The target is a bacterial transcriptional regulator of the BolA family. Its binding site spans a helical surface, a neighbouring strand and nearby loops.

Target sequence: MAVSLQFVKECIEKSLPGSQVSVRDLVGDGDHLEALVVSEAFEGKGLLEQHKMVFNALGETMKADLHALKLKTYSPSQWEKTKQS

Starting minibinder, 94 residues: QNYVKFTEEEEDRLISKVDKVLRKYKVSSDDTSFVMLDPKTFHLEIAERVARLVANDFINIAEDLKYSLEIGIAPQKEGGGTWIAFRFRKPANQ

The predicted pose of the binder on its target:
């Protein structure tokens, strides 16, 4: 099932207010998406805990409809470190 | 082999154990991707250079929790390089 990139972005933004969210379609089929999320809610949390928070924002129906959602998650402090390389 | 869905508690336990390994080796978001293929598979893709660091620890997690662990080559990613898939699954009662 194809999933709208804007819909995914909006679901995450609603669940994680103030986050920076970018969603792209890796292969153009609507089923293989990548989401980059920067959120203060991620500070002090492990990487997969951050990923779970994003998946929870999407709800069970969307999880069942996606074949793959690749996540890149950062707290603001982690995001700043990616800029130093 | 029949596999079943993880309960929320089982998923959280696996997340916690895997996160400890990722923290131990300072693995960044750039070198990982959590992929949801189906609700019976906890699927993680890790860049090859990092996968070599974490593989034994992931095997030990699977053994300790009595889960199946499949290791394979992941589909080619944007930006090149080889990525390794780690797929944890919970066997039906045995």
């Amino acid at each position: 099932m194809a999933v709208s990139l804007q819909f995914v972005k909006e679901c995450i933004e609603k669940s994680l207010p103030g986050s920076q969210v970018s969603v792209r379609d890796l292969v153009g089929d609507g089923d293989h998406l990548e989401a980059l999320v920067v959120s203060e809610a991620f500070e002090g949390k492990g990487l997969l805990e951050q990923h779970k928070m994003v998946f929870n924002a999407l709800g069970e129906t969307m999880k069942a409809d996606l074949h793959a959602l690749k996540l890149k998650t950062y707290s603001p402090s982690q995001w700043e470190k990616t800029k130093q390389s | 082999q029949n596999y079943v869905k993880f309960t929320e508690e089982e998923e959280d336990r696996l997340i916690s154990k895997v996160d400890k390994v990722l923290r131990k080796y300072k693995v960044s978001s750039d070198d990982t991707s959590f992929v949801m293929l189906d609700p019976k598979t906890f699927h993680l893709e890790i860049a090859e250079r990092v996968a070599r660091l974490v593989a034994n620890d992931f095997i030990n997690i699977a053994e300790d929790l009595k889960y199946s662990l499949e290791i394979g080559i992941a589909p080619q990613k944007e930006g090149g390089g080889t990525w390794i898939a780690f797929r944890f699954r919970k066997p039906a009662n045995q």

Every structure and outcome here is computed, and none rests on a binding measurement. Each trial alters the baseline, meaning the best design so far, and substitutions always refer to binder residues.

## Trial 1

Is the target predicted to be bound less tightly after D19→P?

Yes, far less tightly. In the binder's first helix, D19 hydrogen-bonds to the backbone of target L47, L48 and E49. The variant cannot be placed reliably, but proline lacks the groups for those bonds and may also distort the helix.

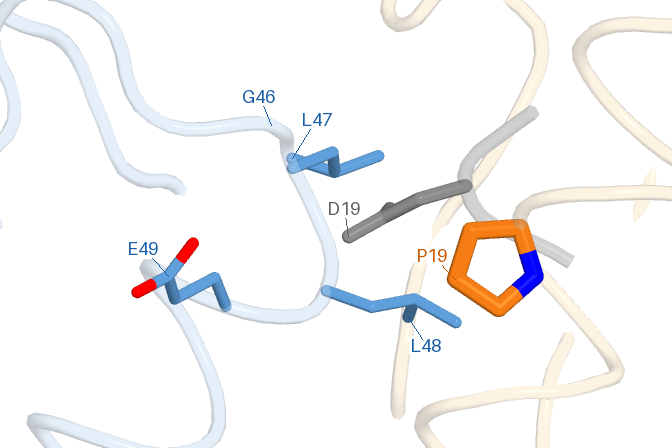
D19→P beside target G46, L47, L48 and E49, with the old side chain gray, the new one orange and target residues blue. Only one of the repeated predictions is pictured each time, with dashes for its possible hydrogen bonds; only those that persist from model to model count as bonds in the text.

## Trial 2

Were the binder to carry S29→L, how would it fare against the baseline?

Likely far worse. Binder loop residue S29 hydrogen-bonds to the backbone of target T73 and rests against Y74. No dependable arrangement emerges with leucine, whose bulk may fit poorly here.

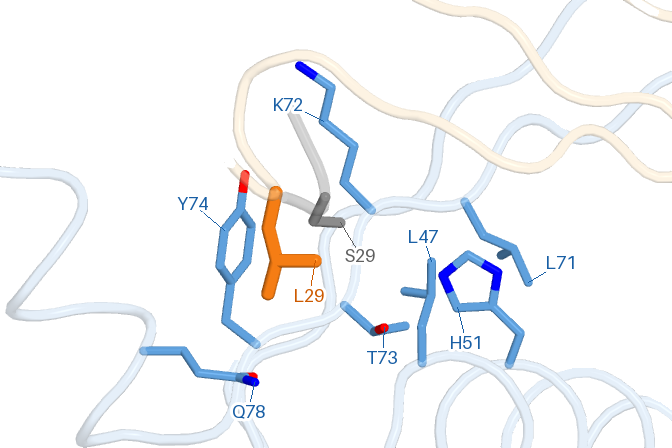
S29→L near target L47, T73, Y74 and Q78.

## Trial 3

Rank E11→W + D30→M against the baseline: which is predicted to bind more strongly?

The baseline. Binder E11 has no steady target contact, while D30 hydrogen-bonds to target Y74. Losing that bond is a plausible cause, but the variant's placement is uncertain and neither substitution is tested alone.

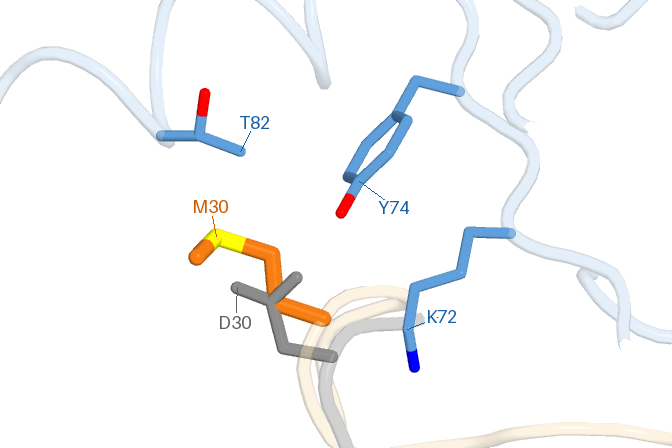
D30→M near target K72, Y74 and T82.

## Trial 4

Should E8→R bind better or worse than the baseline?

Worse; predicted binding drops. Binder E8 only grazes target K52, and the variant has no trustworthy modelled position. Arginine may be repelled by that lysine.

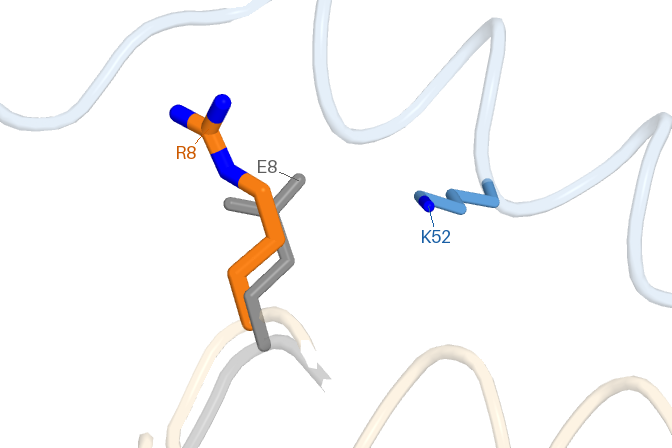
E8→R beside target K52.

## Trial 5

With K77→Y, is the binder expected to become less sticky?

No, stickier, and this becomes the baseline. Binder K77 puts a positive charge near target K70, whereas tyrosine lies against target L26 and V27. Relieved repulsion and new packing may both help. Binder F34 also gains a backbone hydrogen bond with target L71, and binder L37 meets target A68.

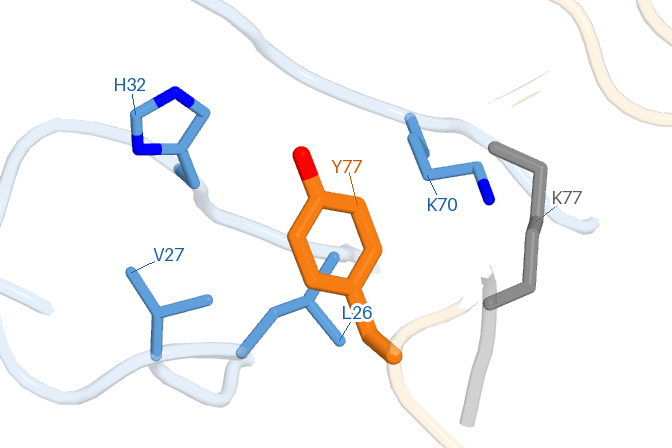
K77→Y near target L26, V27 and K70.

## Trial 6

Is V35→I predicted to bind worse than the baseline?

No, they are comparable, so V35 stays. Either side chain, on the binder's first strand, touches target K70. Added packing elsewhere may offset the loss of binder F34's backbone bond to target L71.

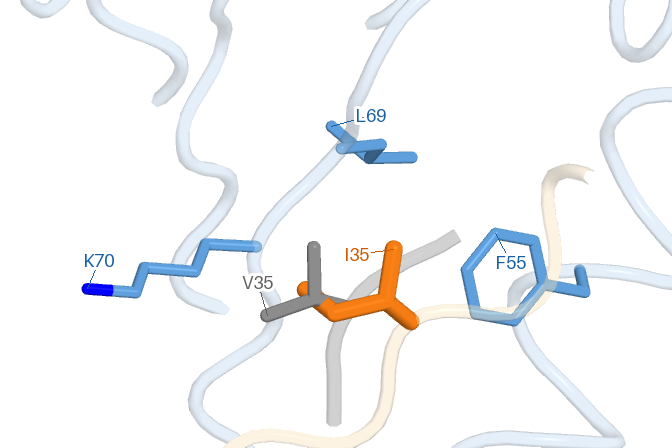
V35→I near target F55, L69 and K70.

## Trial 7

Will the modelled grip on the target loosen after F34→Q?

No, it tightens, and Q34 is carried forward. On the binder's first strand, phenylalanine contacts target L48, H51 and F55. Glutamine gives up L48 but keeps the other two and the backbone bond to L71. It adds a hydrogen bond to H51, suggesting that this histidine favors a polar partner. Binder S29 also gains a hydrogen bond to target Q78.

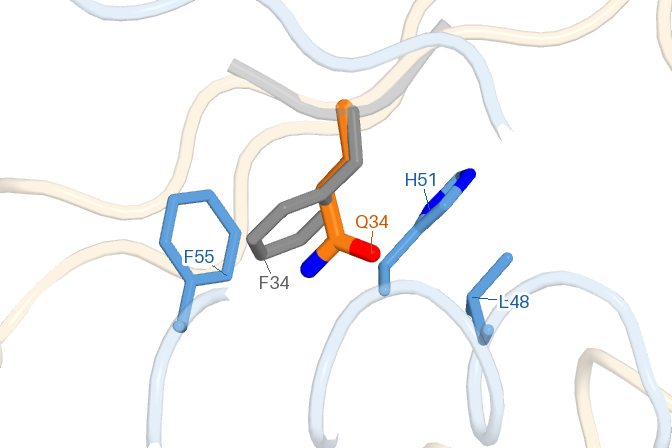
F34→Q beside target L48, H51 and F55.

## Trial 8

How would a binder carrying Y77→H fare relative to the baseline?

Likely on par, so Y77 remains. Histidine trades packing against target L26 and V27 for a hydrogen bond to K70. The tie suggests that removing lysine's charge from this binder loop matters more than the particular replacement contact.

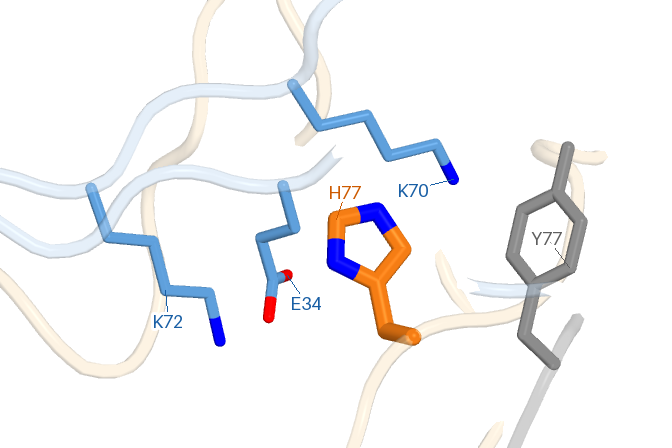
Y77→H near target E34, K70 and K72, with the old binder laid onto the new pose.

## Trial 9

Which ranks as the stronger predicted binder, Q34→Y or the baseline?

The baseline. Tyrosine still touches target H51 and keeps the backbone bond to L71, but loses the H51 hydrogen bond and the F55 contact. Like phenylalanine, it seems less suited to this spot than a slender amide.

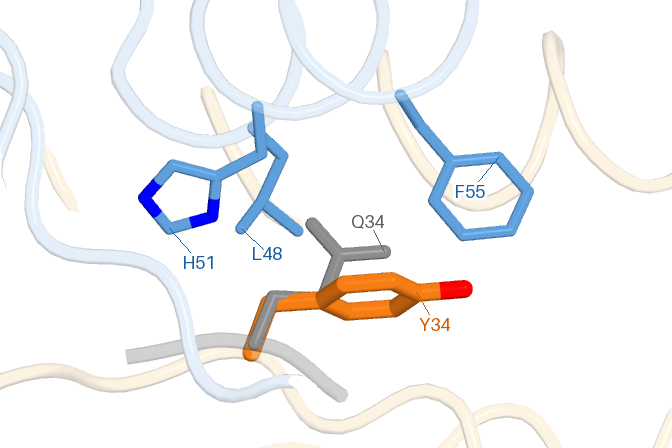
Q34→Y beside target L48, H51 and F55.

## Trial 10

If you ordered I15→K, should you expect better or worse binding?

Much worse, by prediction. In the binder's first helix, I15 nestles against target L48 and K52; lysine keeps only L48. Its charge may repel K52 and unsettle the helix's fit. Consistent with that, binder E8 loses the salt bridge it makes to target K52 in this baseline, and binder D19 loses its bond to target E49.

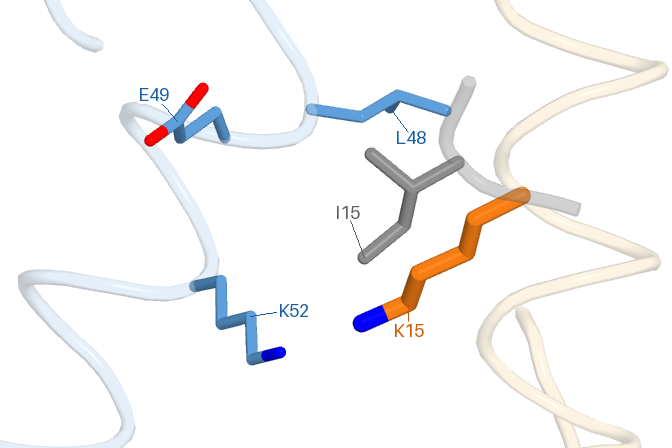
I15→K near target L48, E49 and K52.

## Trial 11

Does S29→P make the binder less sticky?

No, it is predicted to be stickier and becomes the baseline. Serine's hydrogen bonds to target T73 and Q78 give way to packing against L47, Y74 and Q78. Binder M36 and L37 gain contacts too. Given leucine's result on an earlier baseline, proline's compact, rigid ring probably matters more than hydrophobicity alone.

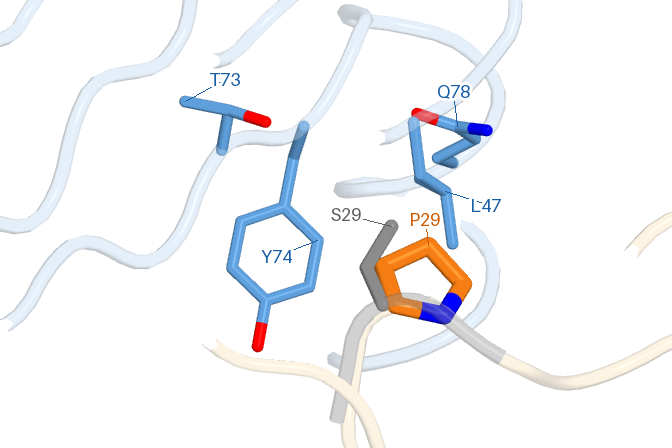
S29→P near target L47, T73, Y74 and Q78.

## Trial 12

Is T32→V expected to be worse at binding?

No, about the same, and T32 is retained. These similarly sized strand residues both contact target L47, so the hydroxyl seems dispensable, although binder S33 loses a hydrogen bond to the backbone of target L71.

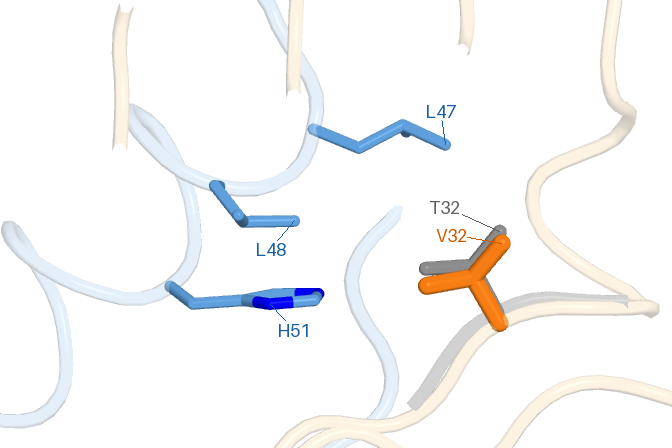
T32→V near target L47, L48 and H51.

## Trial 13

Rank T32→L + Q34→I against the baseline: which binds more strongly?

The baseline, by a wide predicted margin. Leucine keeps target L47 and adds contacts with H51 and K72, while isoleucine preserves glutamine's packing but cannot hydrogen-bond to H51. Binder E8's salt bridge to target K52 also disappears. The missing H51 bond may contribute, but the two substitutions cannot be judged separately.

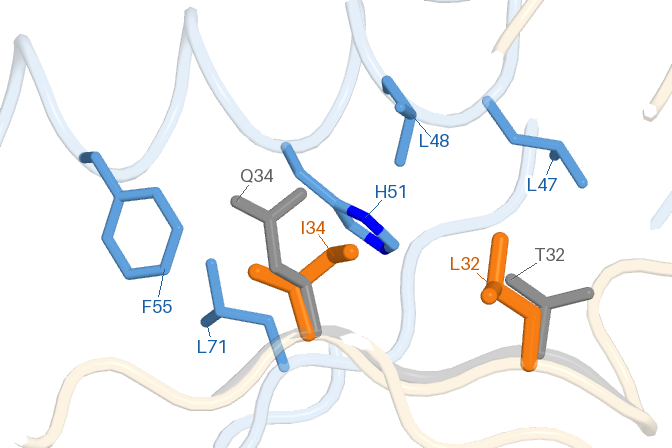
T32→L + Q34→I near target L47, H51, F55 and L71.

## Trial 14

Would V18→L + L37→D bind better or worse than the baseline?

Better; predicted binding improves, and both are carried forward. Binder helix position 18 still touches target L48. Binder loop position 37 keeps target A68 but loses H67, and binder M36 loses target L69. These contacts do not explain the gain, and neither substitution can be credited alone.

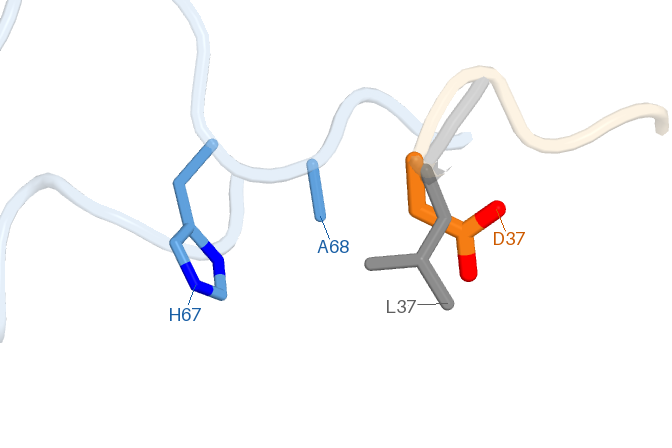
L37→D beside target H67 and A68.

## Trial 15

With S33→Y, does predicted stickiness fall?

No, it stays about level, so S33 remains. On the binder's first strand, serine touches target K70 and hydrogen-bonds to the L71 backbone. Tyrosine bonds to target E34 instead and packs more broadly, while binder T32 loses target L47. The changes may cancel.

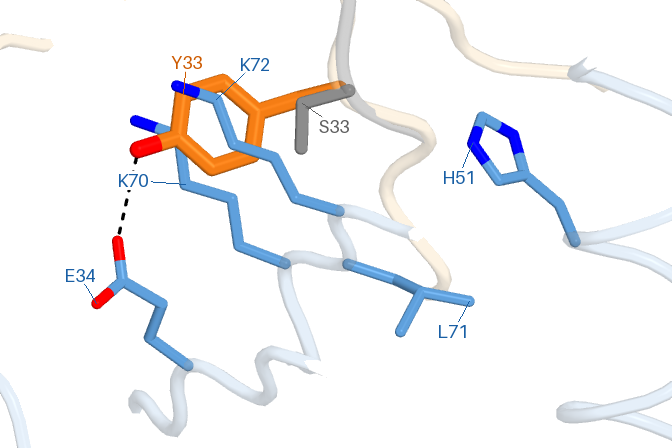
S33→Y near target E34, K70, L71 and K72.

## Trial 16

Is L44→V a worse binder than the baseline?

No, their computed binding is comparable, and L44 stays. Both side chains reach target L48 from the binder's second strand, so the smaller one apparently suffices.

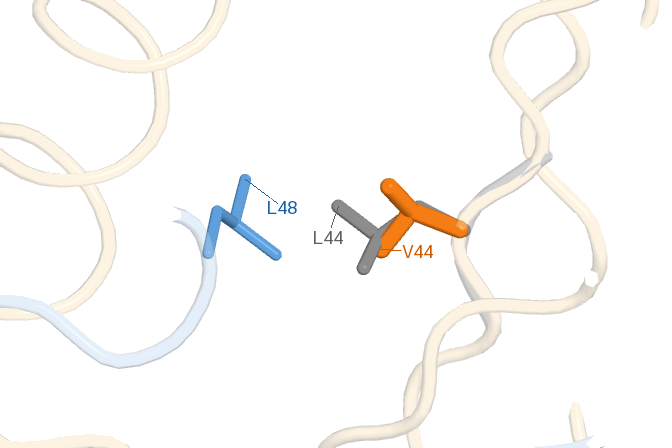
L44→V beside target L48.

## The resulting design

The best design overall, from trial 14, carries V18→L + S29→P + F34→Q + L37→D + K77→Y. It is predicted to bind far better than the start, with a confidently modelled interface.

Final sequence: QNYVKFTEEEEDRLISKLDKVLRKYKVSPDDTSQVMDDPKTFHLEIAERVARLVANDFINIAEDLKYSLEIGIAPQYEGGGTWIAFRFRKPANQ

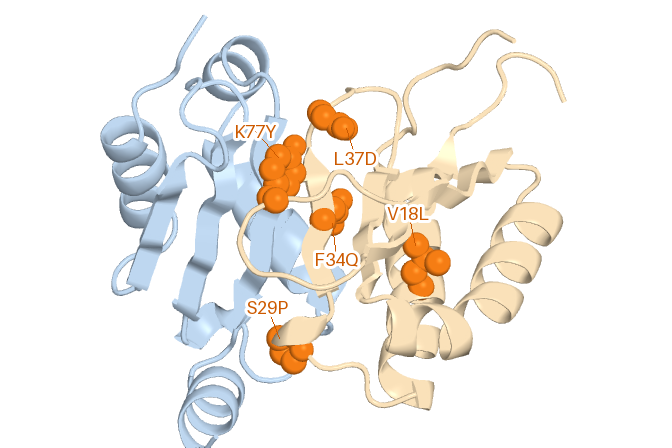
The final complex, with the target pale blue, the binder pale orange and side chains that differ from the start as orange spheres.

## What this target wants

The predictions favor a binder helix that covers target L47 and L48 with hydrophobic side chains at positions 15, 18 and 22. Binder D19 anchors it to the target backbone, while acidic E8 and D12 pair with target K52.

The binder's first strand pairs with the backbone of target L69 and L71, and glutamine, which bonds to target H51, is the best residue tried at position 34. In the binder's loops, the predictions favor proline at 29, tyrosine or histidine at 77, and probably a hydrogen-bonding side chain at 30. Binder L18 and D37 are supported only as a pair, while V32, Y33, I35 and V44 are each tolerated without clear gain.

They disfavor positive charge near target K52 or K70 and, in the binder, proline at 19, leucine at 29, aromatic rings at 34, and L32 combined with I34.